# Mutating a minibinder against a WG repeat-containing protein

The target was a WG repeat-containing protein from Bacteroidales, possibly one domain of it.

Target sequence: MTMQRYILALIALLAFGFAHGQQSKSRRKAKGPYPRDWVLVEKSGLYGFISNNGKEIIKPQYSKIYPFDDFQRGWAMVEKNGFIGFITTEGKEIIKPEYTKIYPFGELNRGWALVEISGKFGFISIEGKEVVKPEYDKIHPFGEQIKNLAMVEKDGLFGFISIDGKEVLKPQYQKVHPFGEFQKDWALVEKNGLLGFINGEGREIVKPQYSKINQFDEYQKGWALVQRDNYFGFINSEGKEIVKTQYTQIKPFDQVQRGWALVERDGLWGFISNDGKEVVKPKYERISLSDSSAFQKGKP

Starting binder: MSREERRAALMLRFAMRTFVRVMRNLLLRIQARQVARGKSADAPIDEDPEEVFERFLELAREFLPRAQEEFREELEEMERE

The two are predicted to dock like this:
């Protein structure tokens, strides 16, 4: 069906609804774009309201006043000095005209409306509070990367806000990788060329400090090889550095002795255990594995 | 113009007015979603037309009762002449 046919069908349905609308005999007339007792007034190109008994409800100050209930029940959009705000049916300015654009409530987050000041985005609540200050260049949808968080961008850097509007991770990362690639509910993050992890609660589990982080479980269940410059160590599944980055090589466990891994520091060989302890200090230029094999100083 | 013709013209005017109000509200909601996806508010709409149509119907249900009341008020004024 073409777009024109959809449009025509919608207009016909609305006209049908007007033609066949039912109401009880007891209905009174009286509704308009603003409260019944209010009279729109104008002075010097600015608009306001008086009551039908002559009391000033809203002094002439707005360049434009829109109908009540079009945007939010009990509110009317107003314009002043090119900015958007809202007034209530009690005559209160619930949102000061300070925004360049205000979007409908509930579209991106329940109970909130996206607001914009000169290309910076934030949120207001249904109570009229600024729950997220309009400081972000972009606010991604809640739940897009991880449940209950929204990624935000400011000056090319990434951070996160929570569903209650709190900035749980300030914009500071040059890159945020997808959650779950290394461990459930963790995301690899990059800051100043270094790698770390955040979790799905908005906590920095491993501060950005490694030049490389390998997948978990390559050497030992629950361990990930980490690297600072030319030195290797391990973090565990809780993000704790259980083997300090101090070795120039770490070989797989169980090649020489069950539960031990060969390690090299300063061209010398030793061992670590599978609980992370240095059980043999790197002190030897050669370690023999069997009658016919050995690890040698300076060899891969 | 006959009474029936005046009523039909008023009905069409209110249907068109309601359609425009619903479409404006829908556009703002689409723009919010586009901004959330890192696009300009004025970027071409890439949403599924059937989903957009369903959202229009939802919004129309919210706007129609008030619009029907406004129509009925103006119809009674017109017929009182």
């Amino acid at each position: 069906m073409t777009m024109q046919r959809y449009i025509l069908a919608l207009i016909a349905l609305l006209a049908f609804g007007f033609a066949h609308g039912q109401q009880s005999k007891s209905r009174r007339k009286a509704k308009g774009p603003y409260p019944r007792d209010w009279v729109l007034v104008e002075k010097s190109g600015l608009y306001g309201f008086i009551s039908n008994n002559g009391k000033e409800i809203i002094k002439p100050q707005y360049s434009k006043i829109y109908p009540f209930d079009d945007f939010q029940r009990g509110w009317a959009m107003v314009e002043k000095n090119g900015f958007i705000g809202f007034i209530t049916t009690e005559g209160k300015e619930i949102i000061k005209p300070e925004y360049t654009k205000i979007y409908p409530f509930g579209e991106l987050n329940r109970g909130w409306a996206l607001v914009e000041i000169s290309g910076k985005f934030g949120f207001i609540s249904i109570e009229g509070k600024e729950v997220v200050k309009p400081e972000y260049d972009k606010i991604h949808p809640f739940g897009e990367q991880i449940k209950n968080l929204a990624m935000v961008e400011k000056d090319g850097l990434f951070g996160f806000i929570s569903i209650d509007g709190k900035e749980v991770l300030k914009p500071q990362y040059q890159k945020v990788h997808p959650f779950g690639e290394f461990q459930k509910d963790w995301a690899l993050v990059e800051k100043n060329g270094l790698l770390g992890f955040i979790n799905g609660e908005g906590r920095e589990i491993v501060k950005p400090q490694y030049s490389k982080i390998n997948q978990f479980d390559e050497y030992q269940k629950g361990w990930a090889l980490v690297q600072r410059d030319n030195y290797f160590g391990f973090i565990n599944s809780e993000g704790k550095e259980i083997v300090k980055t101090q070795y120039t090589q770490i070989k797989p466990f169980d090649q020489v002795q069950r539960g031990w891994a060969l390690v090299e520091r300063d061209g010398l060989w030793g061992f670590i255990s599978n609980d992370g302890k240095e059980v043999v200090k790197p002190k030897y230029e050669r370690i023999s594995l069997s009658d016919s094999s050995a690890f040698q100083k300076g060899k891969p | 113009m006959s009474r029936e013709e005046r009523r039909a013209a008023l009905m069409l005017r209110f249907a068109m007015r309601t359609f425009v109000r619903v479409m404006r509200n829908l556009l703002l909601r689409i723009q919010a979603r586009q901004v959330a996806r890192g696009k300009s508010a004025d970027a071409p709409i890439d949403e599924d037309p059937e989903e957009v149509f369903e959202r229009f119907l939802e919004l129309a249900r919210e706007f129609l009762p008030r619009a029907q009341e406004e129509f009925r008020e103006e119809l009674e004024e017109m017929e009182r002449e």

All structures and binding outcomes described here were predicted computationally, not measured.

## Step 1

M16R+R29M+R55F+R72M weakened predicted binding relative to the starting binder, which remained the working design. Binder Arg29 and Arg55 had formed salt bridges with target Glu107, which uncharged replacements cannot do. Met16 had touched target Ile11, and Arg72 had hydrogen-bonded to target Gly21's backbone. The variant could not be placed reliably, and no mutation could be singled out.

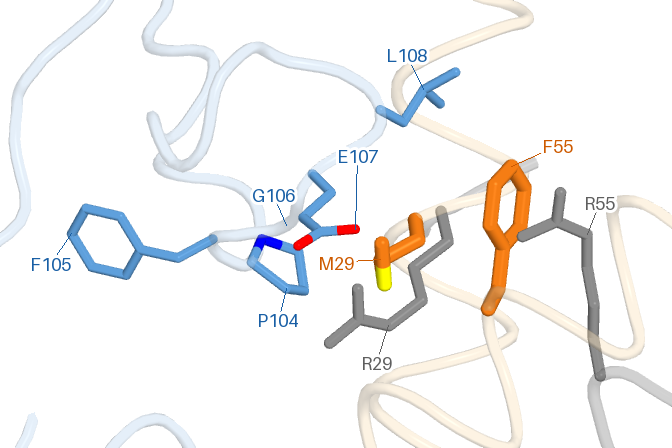
R29M and R55F near target Pro104, Phe105 and Glu107, with old side chains gray, new ones orange and target residues blue. Dashes in these pictures mark polar contacts in a single prediction; the text goes by what most predictions agree on, which may be fewer bonds.

## Step 2

The complex with F19Q+V35A+A41Y+F56H was predicted to be far looser, and its arrangement was uncertain. Binder Phe19 had rested against target Ile7, Leu10, Ile11 and Leu14, Phe56 against Leu10, and Val35 against Leu114 and Phe121. Polar or smaller replacements probably suited these nonpolar surfaces poorly, though the tyrosine at loop position 41 may also have contributed.

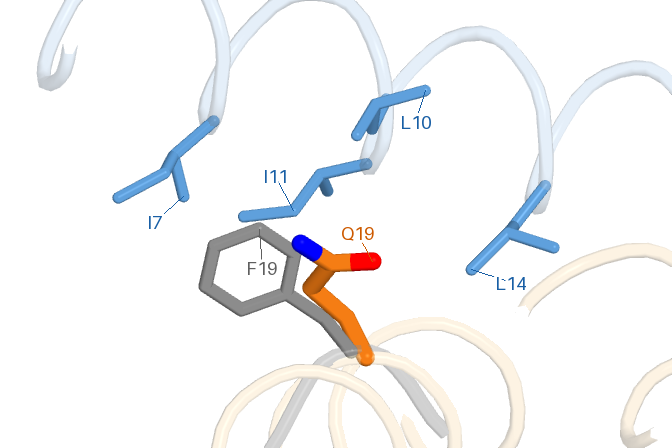
F19Q beside target Ile7, Leu10, Ile11 and Leu14.

## Step 3

M16I+R55V+A67I+E69D had little effect on modelled binding and was not kept. The binder shifted, losing salt bridges from its Arg55 to target Glu107 and from its Glu69 to target Lys31. Its new Ile16 and Ile67 only grazed the target helix. Neither bridge appeared essential.

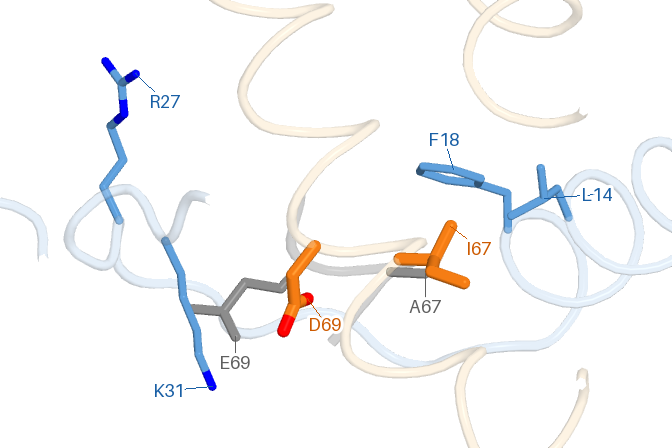
E69D and A67I with target Leu14, Phe18, Arg27 and Lys31.

## Step 4

The binder bearing M11L+A41P+R66E+R72E underperformed the working design in the predictions and had no dependable placement. Binder Arg66 had paired with target Asp69, so glutamate may have turned attraction into repulsion. The simultaneous changes to binder Met11, Ala41 and Arg72 left that explanation unproven.

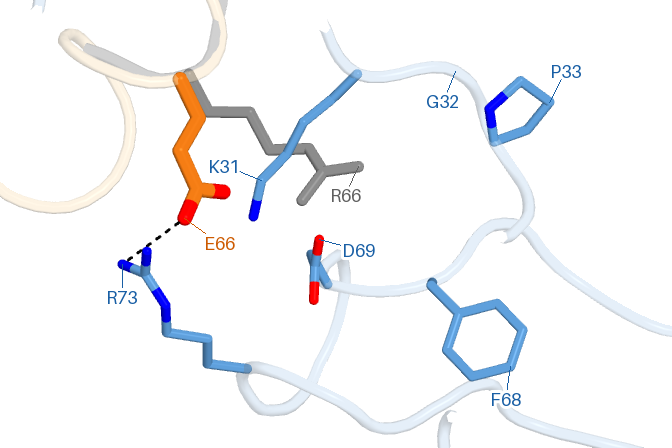
R66E near target Lys31, Phe68, Asp69 and Arg73.

## Step 5

Introducing L28V greatly decreased predicted affinity, leaving the binder's position unresolved. Leu28, in the binder's first helix, had lain against target Pro104. Valine is also hydrophobic, but it is shorter and less favorable in helices, so lost reach or a less stable helix could explain the drop.

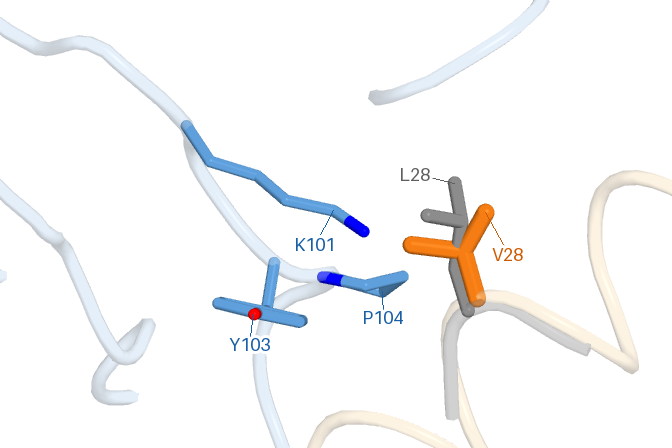
L28V beside target Lys101, Tyr103 and Pro104.

## Step 6

A41H greatly improved predicted binding, and this variant became the working design. Ala41, in the binder's loop, had only brushed target Lys101 and Tyr103. Histidine, whose ring can donate and accept hydrogen bonds, bonded to target Tyr103 and Glu116. Nearby, binder Ala36 gained a backbone-to-backbone hydrogen bond with target Ile139. The gain probably came from anchoring the loop with well-placed polar groups, which tyrosine and proline, tried only in combinations, may not have supplied.

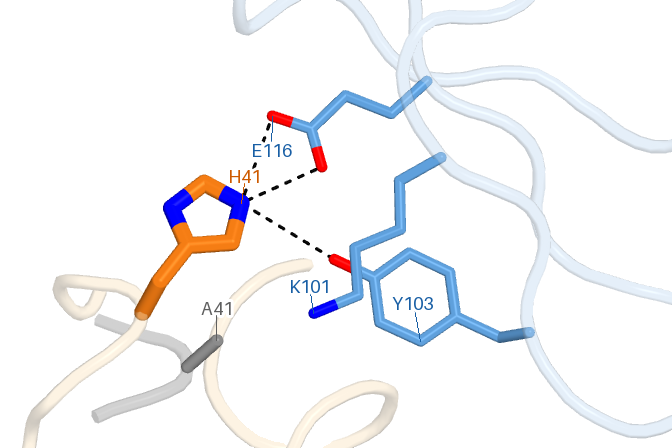
A41H with target Lys101, Tyr103 and Glu116.

## Step 7

With F19K+R29M, the complex was expected to be far looser, and no clear binding geometry emerged. Lysine put a charge where binder Phe19 had met target Ile7, Leu10 and Ile11. Methionine could reproduce neither binder Arg29's salt bridge to target Glu107 nor its hydrogen bond to target Phe105's backbone. Either loss might have sufficed.

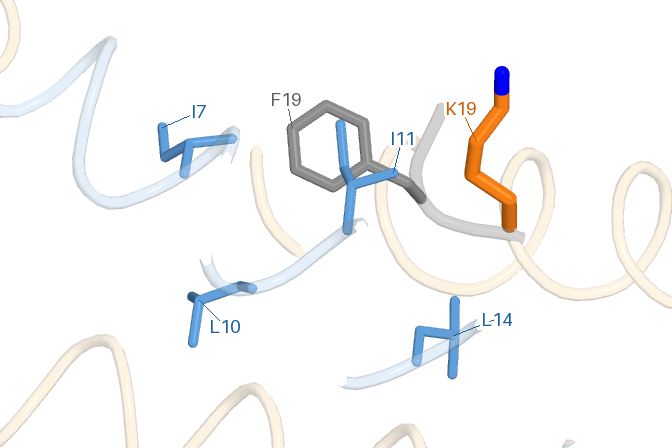
F19K facing target Ile7, Leu10, Ile11 and Leu14.

## Step 8

F14V+A15M+R66H+R80E improved modelled binding and was carried forward. Binder His66 lay against target Asp69 and Arg73, replacing an arginine that had paired with Asp70, while binder Glu69 gained a salt bridge to Arg73. However, binder positions 14 and 15 lost their hold on the target helix, Glu80 made no lasting contact, and binder Glu70 approached the like-charged target Asp69. These mixed changes did not clearly explain the gain.

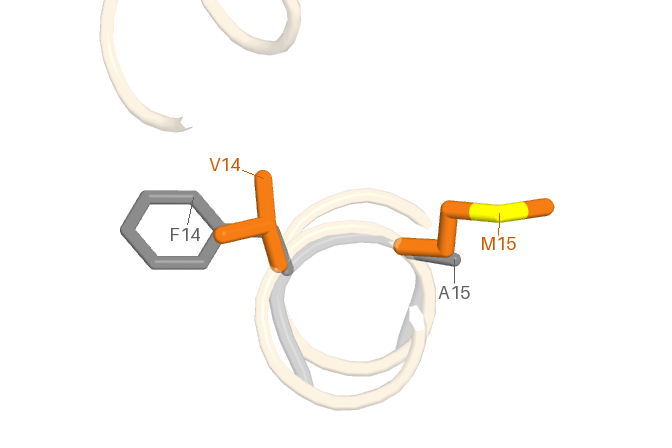
A15M and F14V, with the old binder overlaid on the new pose and no target residue close enough to draw.

## Step 9

The binder bearing P44V+E73P was predicted to underperform the working design. Neither position touched the target consistently before or after, so direct contacts offered little explanation. Proline may have disturbed the binder's second helix, or losing Pro44 may have loosened its loop.

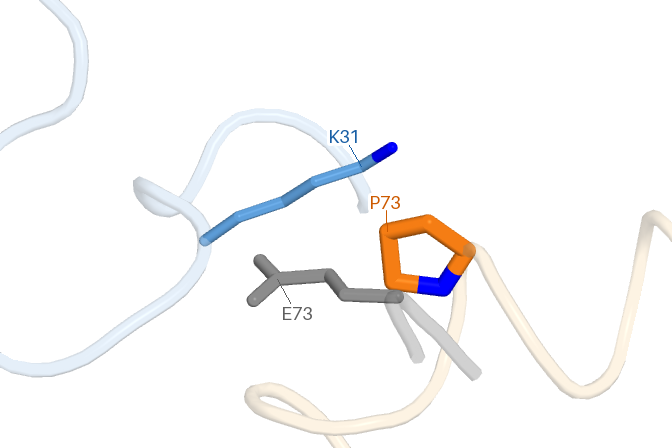
E73P near target Lys31, with the old binder overlaid on the new pose.

## Step 10

Introducing E73F left predicted affinity about the same, and it was not retained. The new ring lay against target Arg28 and Lys29, where binder Glu73 had made no persistent contact. Touching more of the target did not by itself bring a benefit.

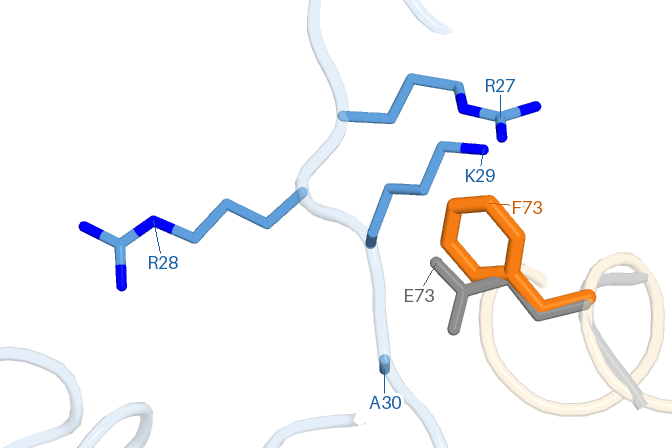
E73F near target Arg28 and Lys29, with the old binder overlaid on the new pose.

## Step 11

N25S+E58R improved predicted binding and joined the working design. Binder Ser25 made less contact with target Pro104 than asparagine had, and position 58 stayed clear of the target. Elsewhere, binder Arg33 gained a hydrogen bond to target Glu107's backbone, and binder Glu73 and Glu77 reached target Arg28 and Ala30. The benefit may therefore have been indirect, and neither mutation was tested alone.

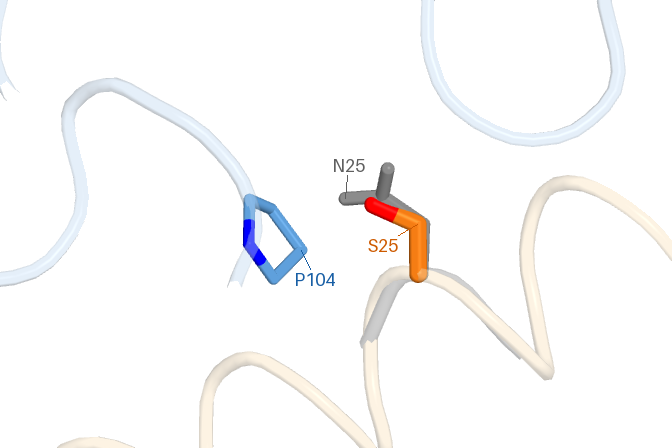
N25S beside target Pro104, with the old binder overlaid on the new pose.

## Step 12

The complex carrying P49D+E73D was computed to be far looser, with no well-defined arrangement. Binder Pro49 had skimmed target Tyr6, and Glu73 had touched target Arg28. Since phenylalanine had been tolerated at 73, glutamate itself seemed dispensable. Aspartate's weak helix preference, or a new charge near the target helix, may have mattered more.

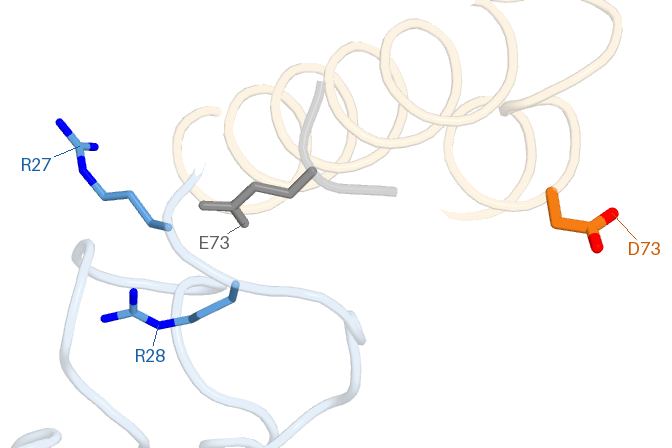
E73D near target Arg27 and Arg28, with the variant overlaid on the earlier design's pose.

## Step 13

R61V had essentially no effect on predicted binding and was not adopted. Binder Arg61 and its valine replacement both contacted target Leu13, suggesting that this contact relied on the side chain's carbon atoms rather than its charge.

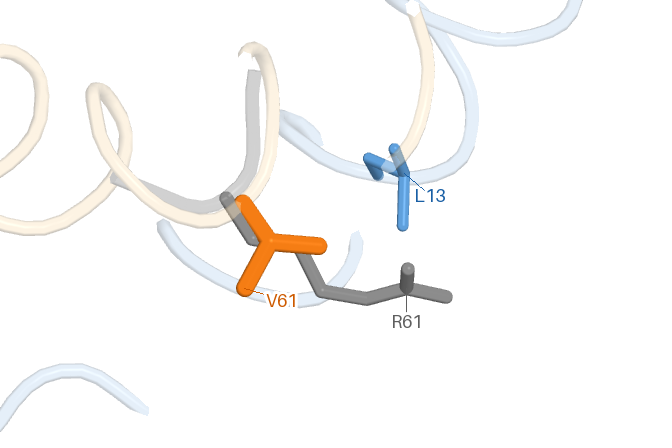
R61V beside target Leu13.

## Step 14

The binder bearing F19M+R29N+V52L+F53Y fell far short of the working design in the predictions and could not be positioned reliably. Binder Phe19, Phe53 and, marginally, Val52 had all met the target's N-terminal helix around Tyr6. Their replacements may have fitted it poorly, while asparagine lacked Arg29's reach and charge for target Glu107. These effects could not be separated.

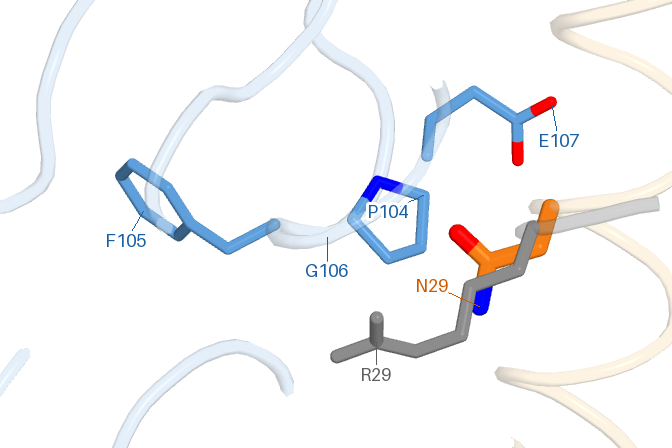
R29N near target Pro104, Phe105, Gly106 and Glu107.

## Step 15

Introducing L28N+R55M sharply decreased predicted affinity and left the binding geometry uncertain. Binder Arg55's bridge to target Glu107 had seemed expendable in step 3, whereas changing Leu28 alone had been costly. A short, polar asparagine facing target Pro104 was thus the likelier cause.

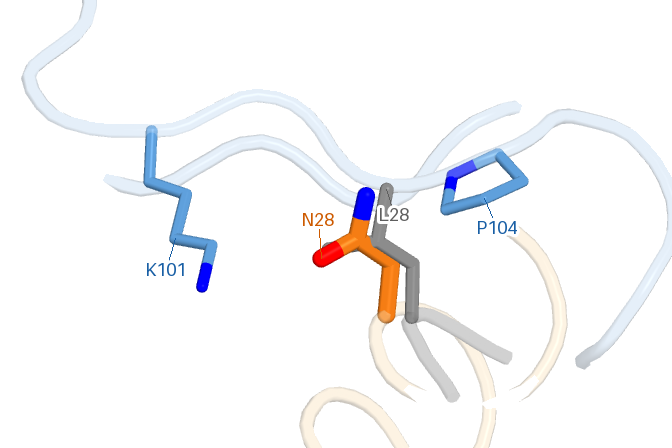
L28N beside target Lys101 and Pro104.

## Step 16

V14Q+A67K weakened modelled binding. Binder Val14 and Ala67 had lightly touched target Phe18, with Ala67 also near Leu14. Neither replacement kept a stable contact, and binder Gln68 lost its packing against Phe18. Polar side chains probably suited this hydrophobic surface poorly.

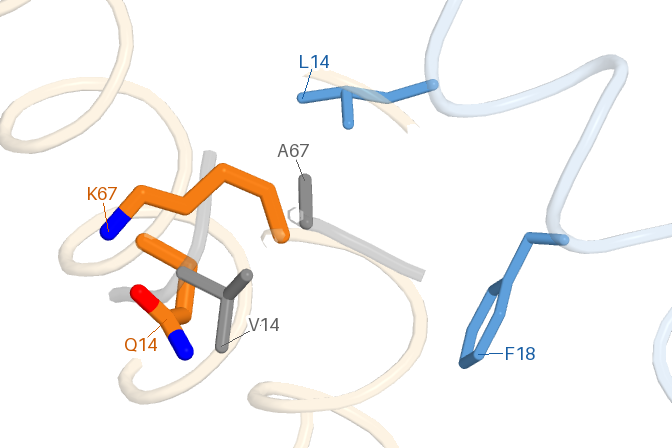
A67K and V14Q with target Leu14 and Phe18.

## The final design and what the target favors

The best design came from step 11 and carried F14V+A15M+N25S+A41H+E58R+R66H+R80E. It was predicted to bind far better than the starting binder, with a confidently modelled interface.

Final binder: MSREERRAALMLRVMMRTFVRVMRSLLLRIQARQVARGKSHDAPIDEDPEEVFERFLRLAREFLPHAQEEFREELEEMEEE

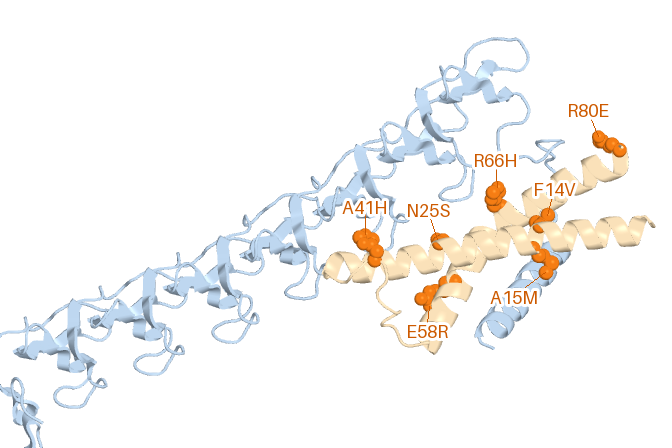
The final complex, with the target pale blue, the binder pale orange and side chains differing from the start as orange spheres.

The predictions favored histidine at binder position 41, hydrogen-bonding to target Tyr103 and Glu116, and leucine at 28 against target Pro104. Single mutations supported both choices.

Evidence from combinations favored binder Arg29, which engaged target Glu107 and Phe105's backbone, and Phe19 against the target's hydrophobic N-terminal helix. In the final model, binder Met15, Phe53, Phe56, Leu64 and Phe71 also covered that helix, Val35 met target Tyr103 and Phe121, and Arg21 and His66 engaged target Asp69. Binder positions 55 and 61 appeared more forgiving.

Overall, the predictions favored nonpolar side chains along the target helix and hydrogen-bonding or positive ones at its acidic sites. They argued against shortening binder Leu28, removing Arg29's charge, placing polar residues at 14, 19 or 67, and putting proline or aspartate at helical position 73.